# Mutating a minibinder against a trafficking protein particle complex subunit

The target was a trafficking protein particle complex subunit from Pycnococcus provasolii.

Target sequence: MSASLVSVLSLYVINKSGGLIYNRDFVQRAAGRIDVSDAMRLGSIWFSLHAIAAQLSPTPNAKTLKSLHADTFHLHCLHVPSGTTFFIITNVPAPNQAQQHAQRAADVLQAVYAAYAKYVLRNPFYETEMPIRCELFDAALSALLSR

Starting minibinder sequence: GKRTVYLVYDNPDDPDVLPAYPYELDDDLSDEEQAKQVTASGVRPRYDGGAAVYERDDDLEPGEDDKDLVRRIRRLLRQFLRLWEQ

Backbone model:
Amino acid sequence: MSASLVSVLSLYVINKSGGLIYNRDFVQRAAGRIDVSDAMRLGSIWFSLHAIAAQLSPTPNAKTLKSLHADTFHLHCLHVPSGTTFFIITNVPAPNQAQQHAQRAADVLQAVYAAYAKYVLRNPFYETEMPIRCELFDAALSALLSR
Amino acid sequence: GKRTVYLVYDNPDDPDVLPAYPYELDDDLSDEEQAKQVTASGVRPRYDGGAAVYERDDDLEPGEDDKDLVRRIRRLLRQFLRLWEQ
């Protein structure tokens, strides 16, 4: 099997109030694992960035951020109408693969959302906007993102 | 060191054209020193042979009323990068 075009380092799921409801690392960073407190801070910072960036929209209809491109990582984001935000942090694509990488990251996020809708939201015991504790969701993400 | 970070917007009316703003950050500057930096011009990424090309788009430049928003975004980006890379 070829190496994956998109290597997903971690996933964050943020509720409509900016709270972290799910975080999982799939590839260990060189700096080590981010603890829960720092993961919550990263989620909160992204939530704030997203809200402020909406006020600095370059066009009238561009209200949401899709990605962040840094030199050491990329971030891809899916903001769904209910206010939930999914973002993945990935490695940087090779220069000639940037378009394919971006499309694959978007497809991954749609698959994550589909798993969330299927296993979390259809669970009658799940309280909306609370932390996700769902083994079927964990397993689905392992199948989708882990090796 | 100096680095450029791009925030790329979704564009539901034309998904093939994704407007973005570049933010130039310097890890060696304090927040106050960084706040004096020139506001970045907007770009419109396009793909050429699968590679992203960040063309400047004068229609996407932030206005004078946007200076405070740019400053706040830059500060949050610095915090995000510091926290992720620590």
């Amino acid at each position: 099997m070829s190496a994956s075009l998109v290597s997903v380092l971690s996933l964050y799921v943020i509720n409509k109030s900016g709270g972290l409801i799910y975080n999982r690392d799939f590839v260990q960073r060189a700096a080590g694992r981010i603890d829960v407190s720092d993961a919550m801070r990263l989620g909160s910072i992204w939530f704030s960035l997203h809200a402020i960036a909406a006020q600095l929209s370059p066009t009238p209809n561009a209200k949401t951020l899709k990605s962040l491109h840094a030199d050491t990582f990329h971030l891809h984001c899916l903001h769904v109408p209910s206010g939930t935000t999914f973002f993945i942090i990935t490695n940087v694509p090779a220069p000639n693969q940037a378009q394919q990488h971006a499309q694959r990251a978007a497809d991954v996020l749609q698959a994550v959302y589909a798993a969330y809708a299927k296993y979390v939201l259809r669970n009658p015991f799940y309280e909306t906007e609370m932390p996700i504790r769902c083994e079927l969701f964990d397993a689905a993400l392992s199948a989708l993102l882990s090796r | 060191g100096k680095r450029t970070v791009y925030l790329v917007y979704d564009n539901p009316d034309d998904p093939d054209v994704l407007p973005a703003y570049p933010y130039e950050l310097d890890d060696d500057l304090s927040d106050e020193e960084q706040a004096k930096q020139v506001t970045a011009s907007g770009v419109r990424p396009r793909y050429d042979g699968g590679a992203a090309v960040y063309e400047r788009d004068d229609d996407l430049e932030p206005g004078e009323d946007d200076k405070d928003l740019v400053r706040r975004i830059r500060r949050l980006l610095r915090q995000f990068l510091r926290l992720w890379e620590q």

All structures and binding outcomes described here were predicted computationally, and none was measured.

## Step 1: L60I

The binder's L60, a loop residue resting against the target's P58, was changed to isoleucine. Predicted binding was essentially unchanged, and the starting design was retained. I60 still lay against P58, so this contact seemed indifferent to where the hydrophobic side chain branched.

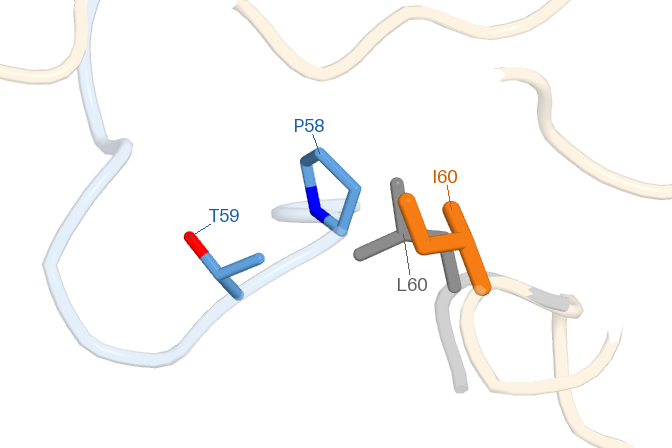
L60I beside target P58 and T59, with the old side chain in gray, the new one in orange and target residues in blue. The close-ups each come from a single predicted structure, whose polar contacts are dashed; the text goes by what most predictions agree on, which may be fewer bonds.

## Step 2: R3N

In the binder's first strand, R3 formed a salt bridge with target D71 and a hydrogen bond to target T72. With asparagine in its place the design ranked about the same, and the mutation was not kept. The shorter, neutral N3 made no lasting contact with the target. The lost bonds probably contributed little, as often happens when water competes for polar groups.

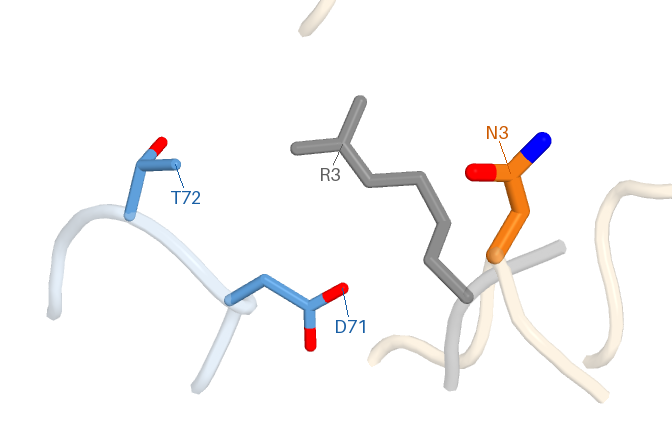
R3N with target residues D71 and T72.

## Step 3: P45N

Asparagine replaced P45, which sat in the binder's third strand without any consistent target contact. The modelled interaction got stronger, making this the best design so far.

N45 only grazed target H69. Elsewhere, binder D10 and V70 gained contacts with target K66 and L56, respectively, while binder L18 eased away from K66. The benefit may have been indirect: proline lacks a backbone NH and fits poorly in many strands, so removing it could have let the sheet settle.

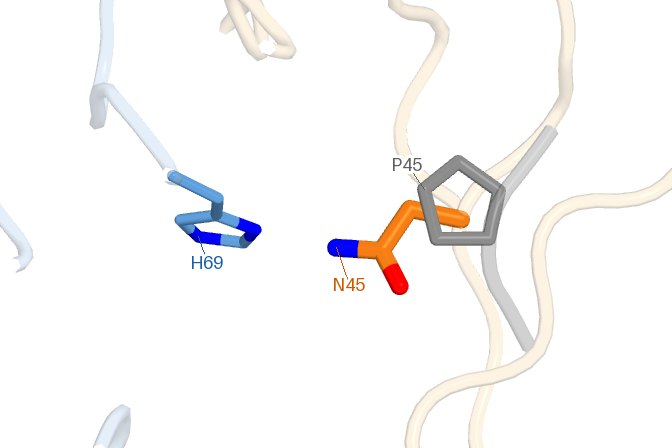
P45N with target residue H69.

## Step 4: A51L/D66E/R72M

Three mutations were added to the P45N design. In the binder's fourth strand, A51 had brushed target P95, N96 and A98, while D66 and R72 in its second helix had leaned on target L56 and I52, respectively. The combination was expected to reduce affinity and was dropped.

L51 reached target H69, E66 kept only a faint contact with L56, and M72 stayed on I52. Binder L7 and Y47 also lost their respective contacts with target W46 and A98. Scattered losses may have outweighed the gains, but no single mutation could be blamed.

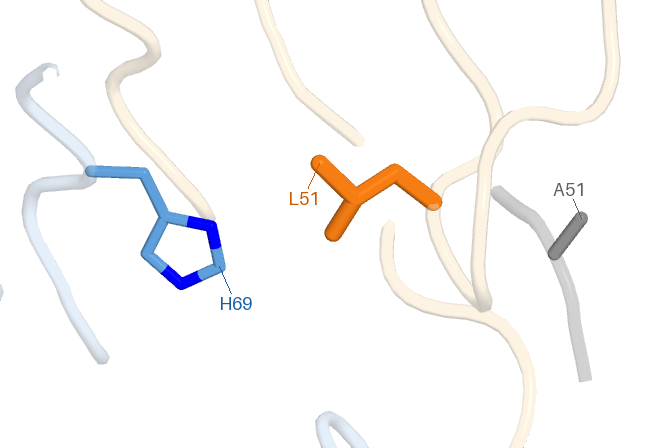
A51L with target H69, showing the old binder superimposed on the new pose.

## Step 5: D10E

The binder's loop residue D10, which shared a backbone hydrogen bond with target T64 and touched target K66, was lengthened to glutamate. The variant ranked level with the best design so far and was set aside. E10 preserved both contacts and added packing against T64. The swap was probably tolerated because it conserved the charge and the hydrogen bond needed no side chain.

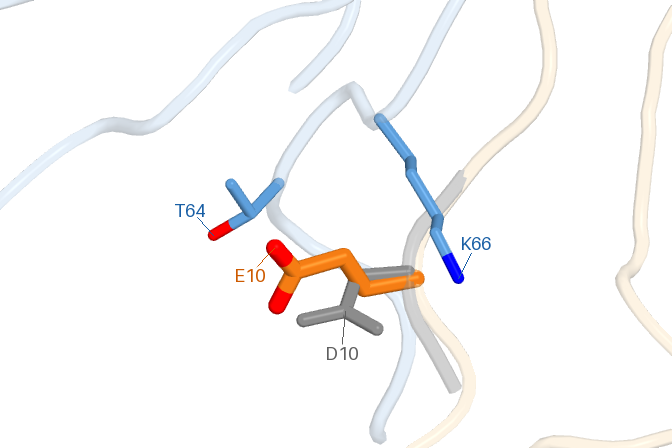
D10E with target residues T64 and K66.

## Step 6: V5T/D66R/I73W

Before these mutations, V5 in the binder's first strand had touched target L68 and A70. On the second helix, D66 had met target L56, and I73 had nestled among target L49, I52 and L56. Predicted binding was sharply reduced, and the set was discarded.

W73 kept those three neighbors and hydrogen-bonded to the L49 backbone, R66 stayed on L56, and T5 retained only L68. Binder Y9 lost its hydrogen bond to the L56 backbone. Tryptophan may have crowded a site suited to isoleucine, although the polar threonine or the reversed charge could also have contributed.

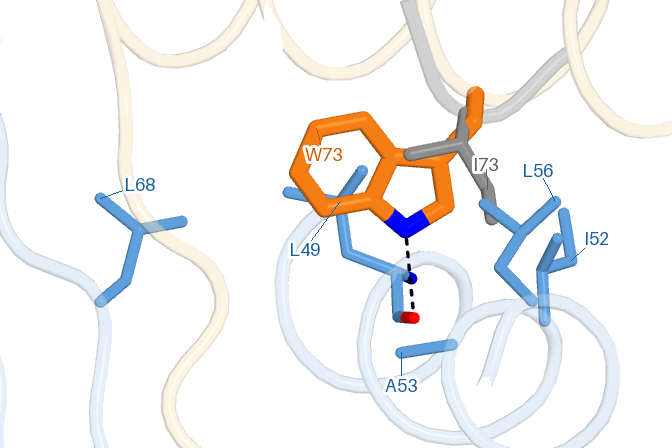
I73W among target residues L49, I52, A53, L56 and L68.

## Step 7: Y21M/G50N/L69Q

The binder's Y21, in the second strand, had covered target L56 and P58. Its loop residue G50 had made backbone hydrogen bonds with target A98 and Q99, and L69 in its second helix had touched target I52, Q55 and L56. The triple mutant was expected to be a weaker binder and was not carried forward.

M21 reached only P58. N50 kept the backbone bonds and added contacts with target N96 and Q100, while Q69 stayed against I52 and L56 and hydrogen-bonded to Q55. Binder Y9 and V70 both lost interactions with L56, so poorer coverage of that leucine was a plausible cause.

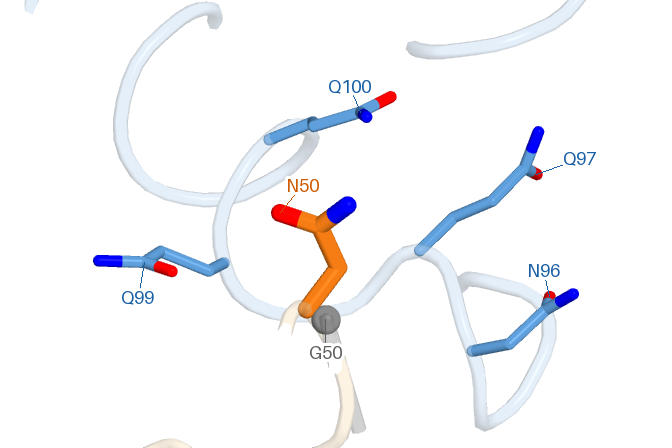
G50N with target residues N96, Q97, Q99 and Q100.

## Step 8: Y23R/Y47F/E85H

This step altered the binder's Y23 (second strand), which had skimmed target L56, and Y47 (third strand), which had rested on target A98 and Q99. It also altered E85 (second helix), which had hydrogen-bonded to target T72 near the like-charged D71. The design ranked far lower and was rejected.

R23 bonded to the L56 backbone and touched target P58, and H85 kept the T72 bond, but F47 had no stable target contact. The tyrosine hydroxyl may have helped position that ring, though its effect was not isolated.

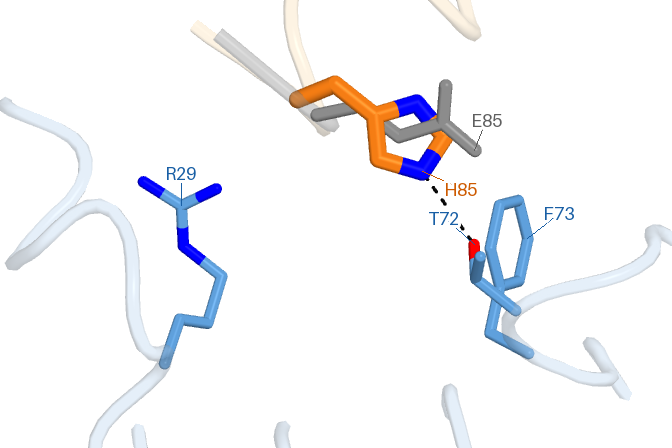
E85H with target residues R29, T72 and F73.

## Step 9: A51E

Glutamate replaced the binder's A51, which had been in marginal contact with target P95, N96 and A98. The modelled interaction was about as strong as before, so P45N alone remained the best design so far. E51 lay against P95, presumably through its methylene groups, but that contact apparently added little.

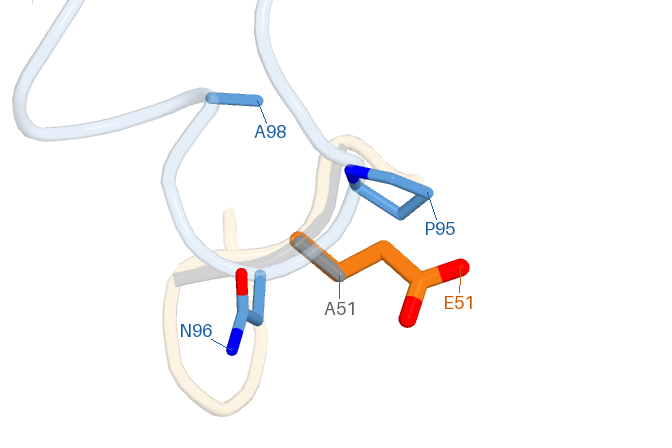
A51E with target residues P95, N96 and A98.

## Step 10: L18W/Y47Q/W84F

In the binder's second strand, L18 had only grazed target K66, while binder Y47 had touched target A98 and Q99. W84, near the end of the second helix, had filled a pocket formed by target L9, R29, I34, L42, F73 and I89. Together, the mutations were expected to reduce affinity greatly, and none was kept.

W18 spread across target K66, H69 and A102, but Q47 lost A98. F84 kept a backbone hydrogen bond to R29 yet no longer packed against L9 or R29. An underfilled pocket was one likely cost, and the loss of the ring at binder position 47 was another.

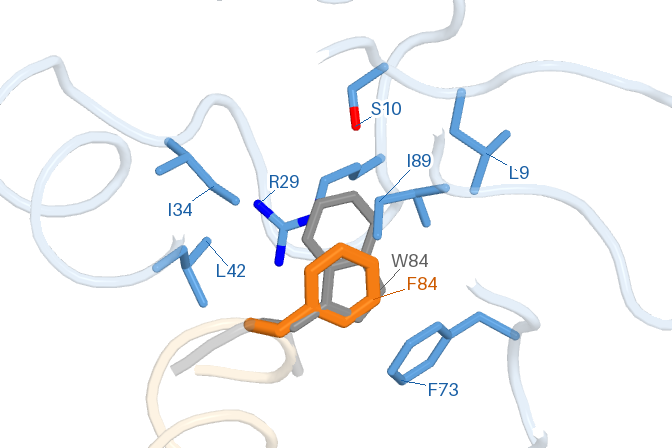
W84F among target residues L9, S10, R29, I34, L42, F73 and I89.

## Step 11: P22R/D27E/A51E

Neither P22, in the binder's second strand, nor D27, in a loop, had made sustained contact with the target, and A51 had only brushed the region around target P95. Predicted binding was improved, and these three mutations joined P45N in the best design so far.

R22 and E27 made no lasting contacts either, and E51 again met P95. Binder L18 and P19 regained contact with target K66 and T59, respectively. Since A51E alone had been neutral, the gain seemed to need at least one of the other mutations. Removing another strand proline may have helped, but the mutated residues' own contacts did not explain the result.

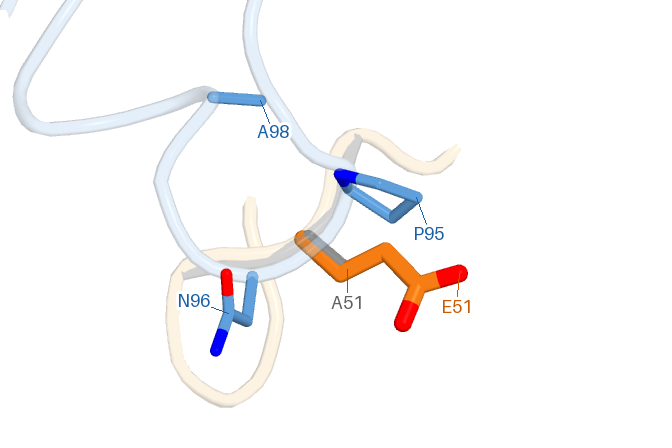
A51E in the P22R/D27E/A51E variant, with target residues P95, N96 and A98.

## Step 12: E85R

The binder's E85, hydrogen-bonded to target T72 and close to the negative charge of target D71, was changed to arginine. Expected affinity hardly moved, and glutamate was retained. R85 removed the like-charge pairing, gave up the T72 bond and made a backbone hydrogen bond to target R29. These changes may have offset one another, or each may have mattered little.

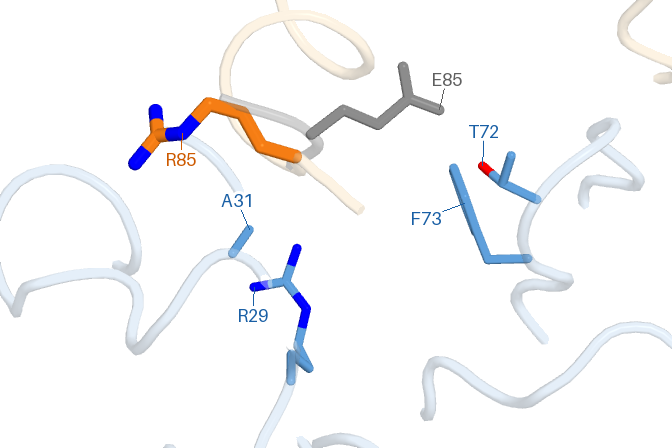
E85R with target residues R29, A31, T72 and F73.

## Step 13: V5I/Y6Q/Y47S

In the binder's first strand, V5 had touched target L68, and Y6 had both lain against target H69 and paired with its backbone. Binder Y47 had rested on target A98 and Q99. The modelled interaction got much weaker, and the variant was abandoned.

I5 still met L68, but Q6 kept only the backbone bond. S47 touched Q99 alone, and binder G50 lost its backbone bond to A98. The missing aromatic rings were a likely cause. Every replacement of Y47 had accompanied a large predicted loss, although always alongside other mutations.

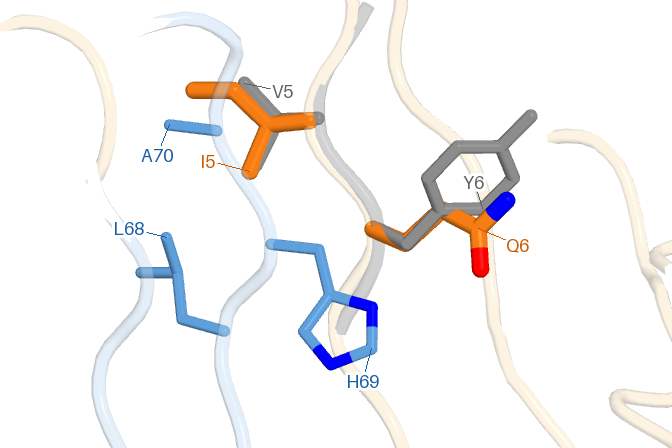
Y6Q and V5I with target residues L68, H69 and A70.

## Step 14: L83A

On the binder's second helix, L83 had contacted target D38, R41 and L42 before being trimmed to alanine. Predicted binding stayed about the same, and leucine was kept. A83 touched only L42, suggesting that packing against the two charged residues was dispensable.

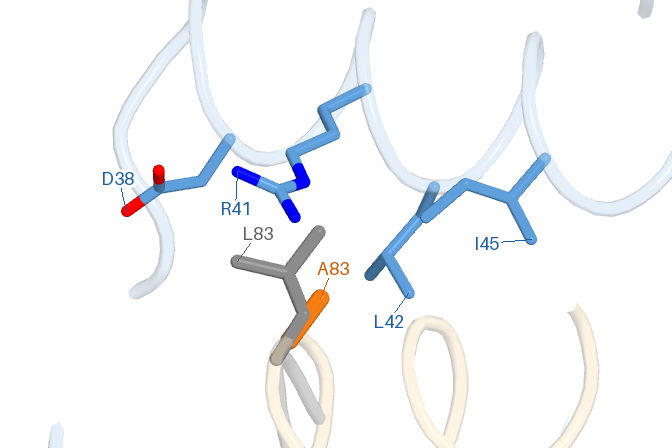
L83A with target residues D38, R41, L42 and I45.

## Step 15: L7S/E85R/Q86I

L7, in the binder's first strand, had sat against the target's hydrophobic W46, L65 and L68. At the binder's C terminus, E85 and Q86 had hydrogen-bonded to target T72 and D38, respectively. This variant was expected to be a far weaker binder and was discarded.

The binder shifted on the target. S7 traded hydrophobic packing for hydrogen bonds with target S67, and binder Y6 lost its backbone pairing with target H69. R85 and I86 made backbone bonds to target R29 and A31, respectively, and I86 touched T72. Because E85R alone had been neutral, the missing leucine seemed the likeliest cause, though Q86I could not be excluded.

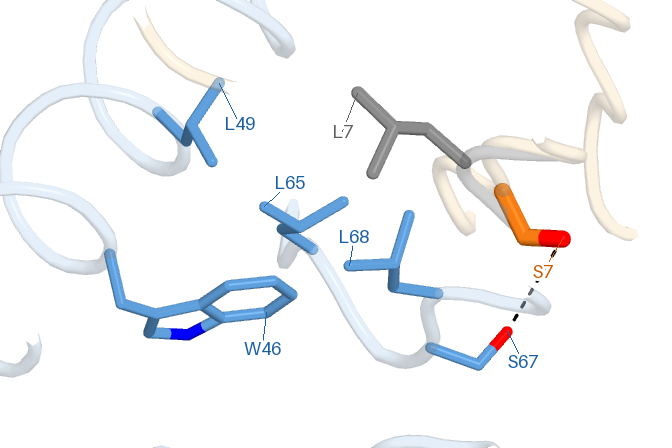
L7S with target residues W46, L49, L65, S67 and L68.

## Step 16: R72Y/Q79F/L83A

All three positions lay on the binder's second helix. R72 had touched target I52, Q79 had skimmed target I45, and L83 had met target D38, R41 and L42. The design ranked about the same as the best design so far and did not replace it.

Y72 stayed on I52, F79 still scarcely reached I45, and A83 again kept only L42. The added rings found no new partners, which probably explained their lack of benefit.

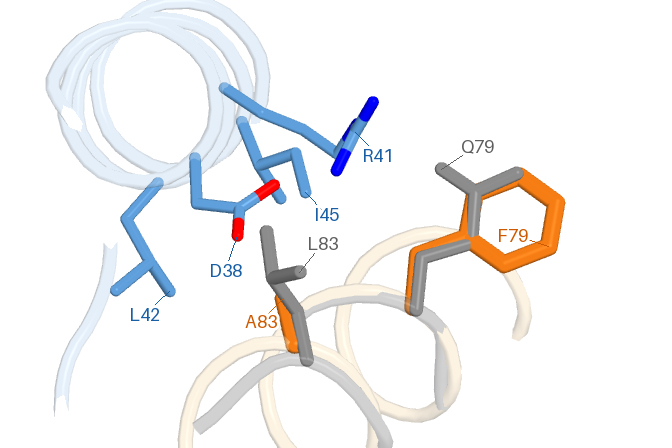
L83A and Q79F with target residues D38, R41, L42 and I45.

## The final design: P22R/D27E/P45N/A51E

The best design overall combined the mutations from steps 3 and 11. It ranked far higher than the starting design, and its interface was predicted with confidence.

Final sequence: GKRTVYLVYDNPDDPDVLPAYRYELDEDLSDEEQAKQVTASGVRNRYDGGEAVYERDDDLEPGEDDKDLVRRIRRLLRQFLRLWEQ

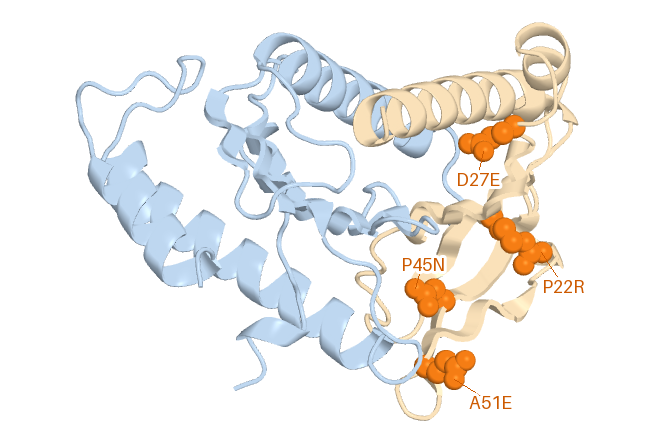
The whole final complex, with the target in pale blue, the binder in pale orange and side chains that differ from the start as orange spheres.

## What the predictions favored for this target

The predictions favored a binder whose Y6, V8 and D10 paired backbone to backbone with the target stretch from T64 to H69. Along this segment, hydrophobic L7 met target W46, L65 and L68, and Y9 hydrogen-bonded to the backbones of target A53 and L56. The binder's second helix laid aliphatic L69, I73, L76 and L77 along target I45, L49, I52 and L56, and placed aromatic F80 and W84 against target L42, F73 and I89. Tyrosines at binder positions 6, 21 and 47 appeared worth preserving. These preferences were inferred from contacts and combined mutations.

Binder positions 3, 10, 51, 60, 83 and 85 each tolerated a single substitution without predicted gain. Both improvements involved replacing a strand proline that had no stable target contact, though only P45N was tested alone.

The predictions disfavored combinations that shrank binder L7 or W84, enlarged I73, replaced Y47 or loosened the packing around target L56, even when new hydrogen bonds or contacts formed in exchange.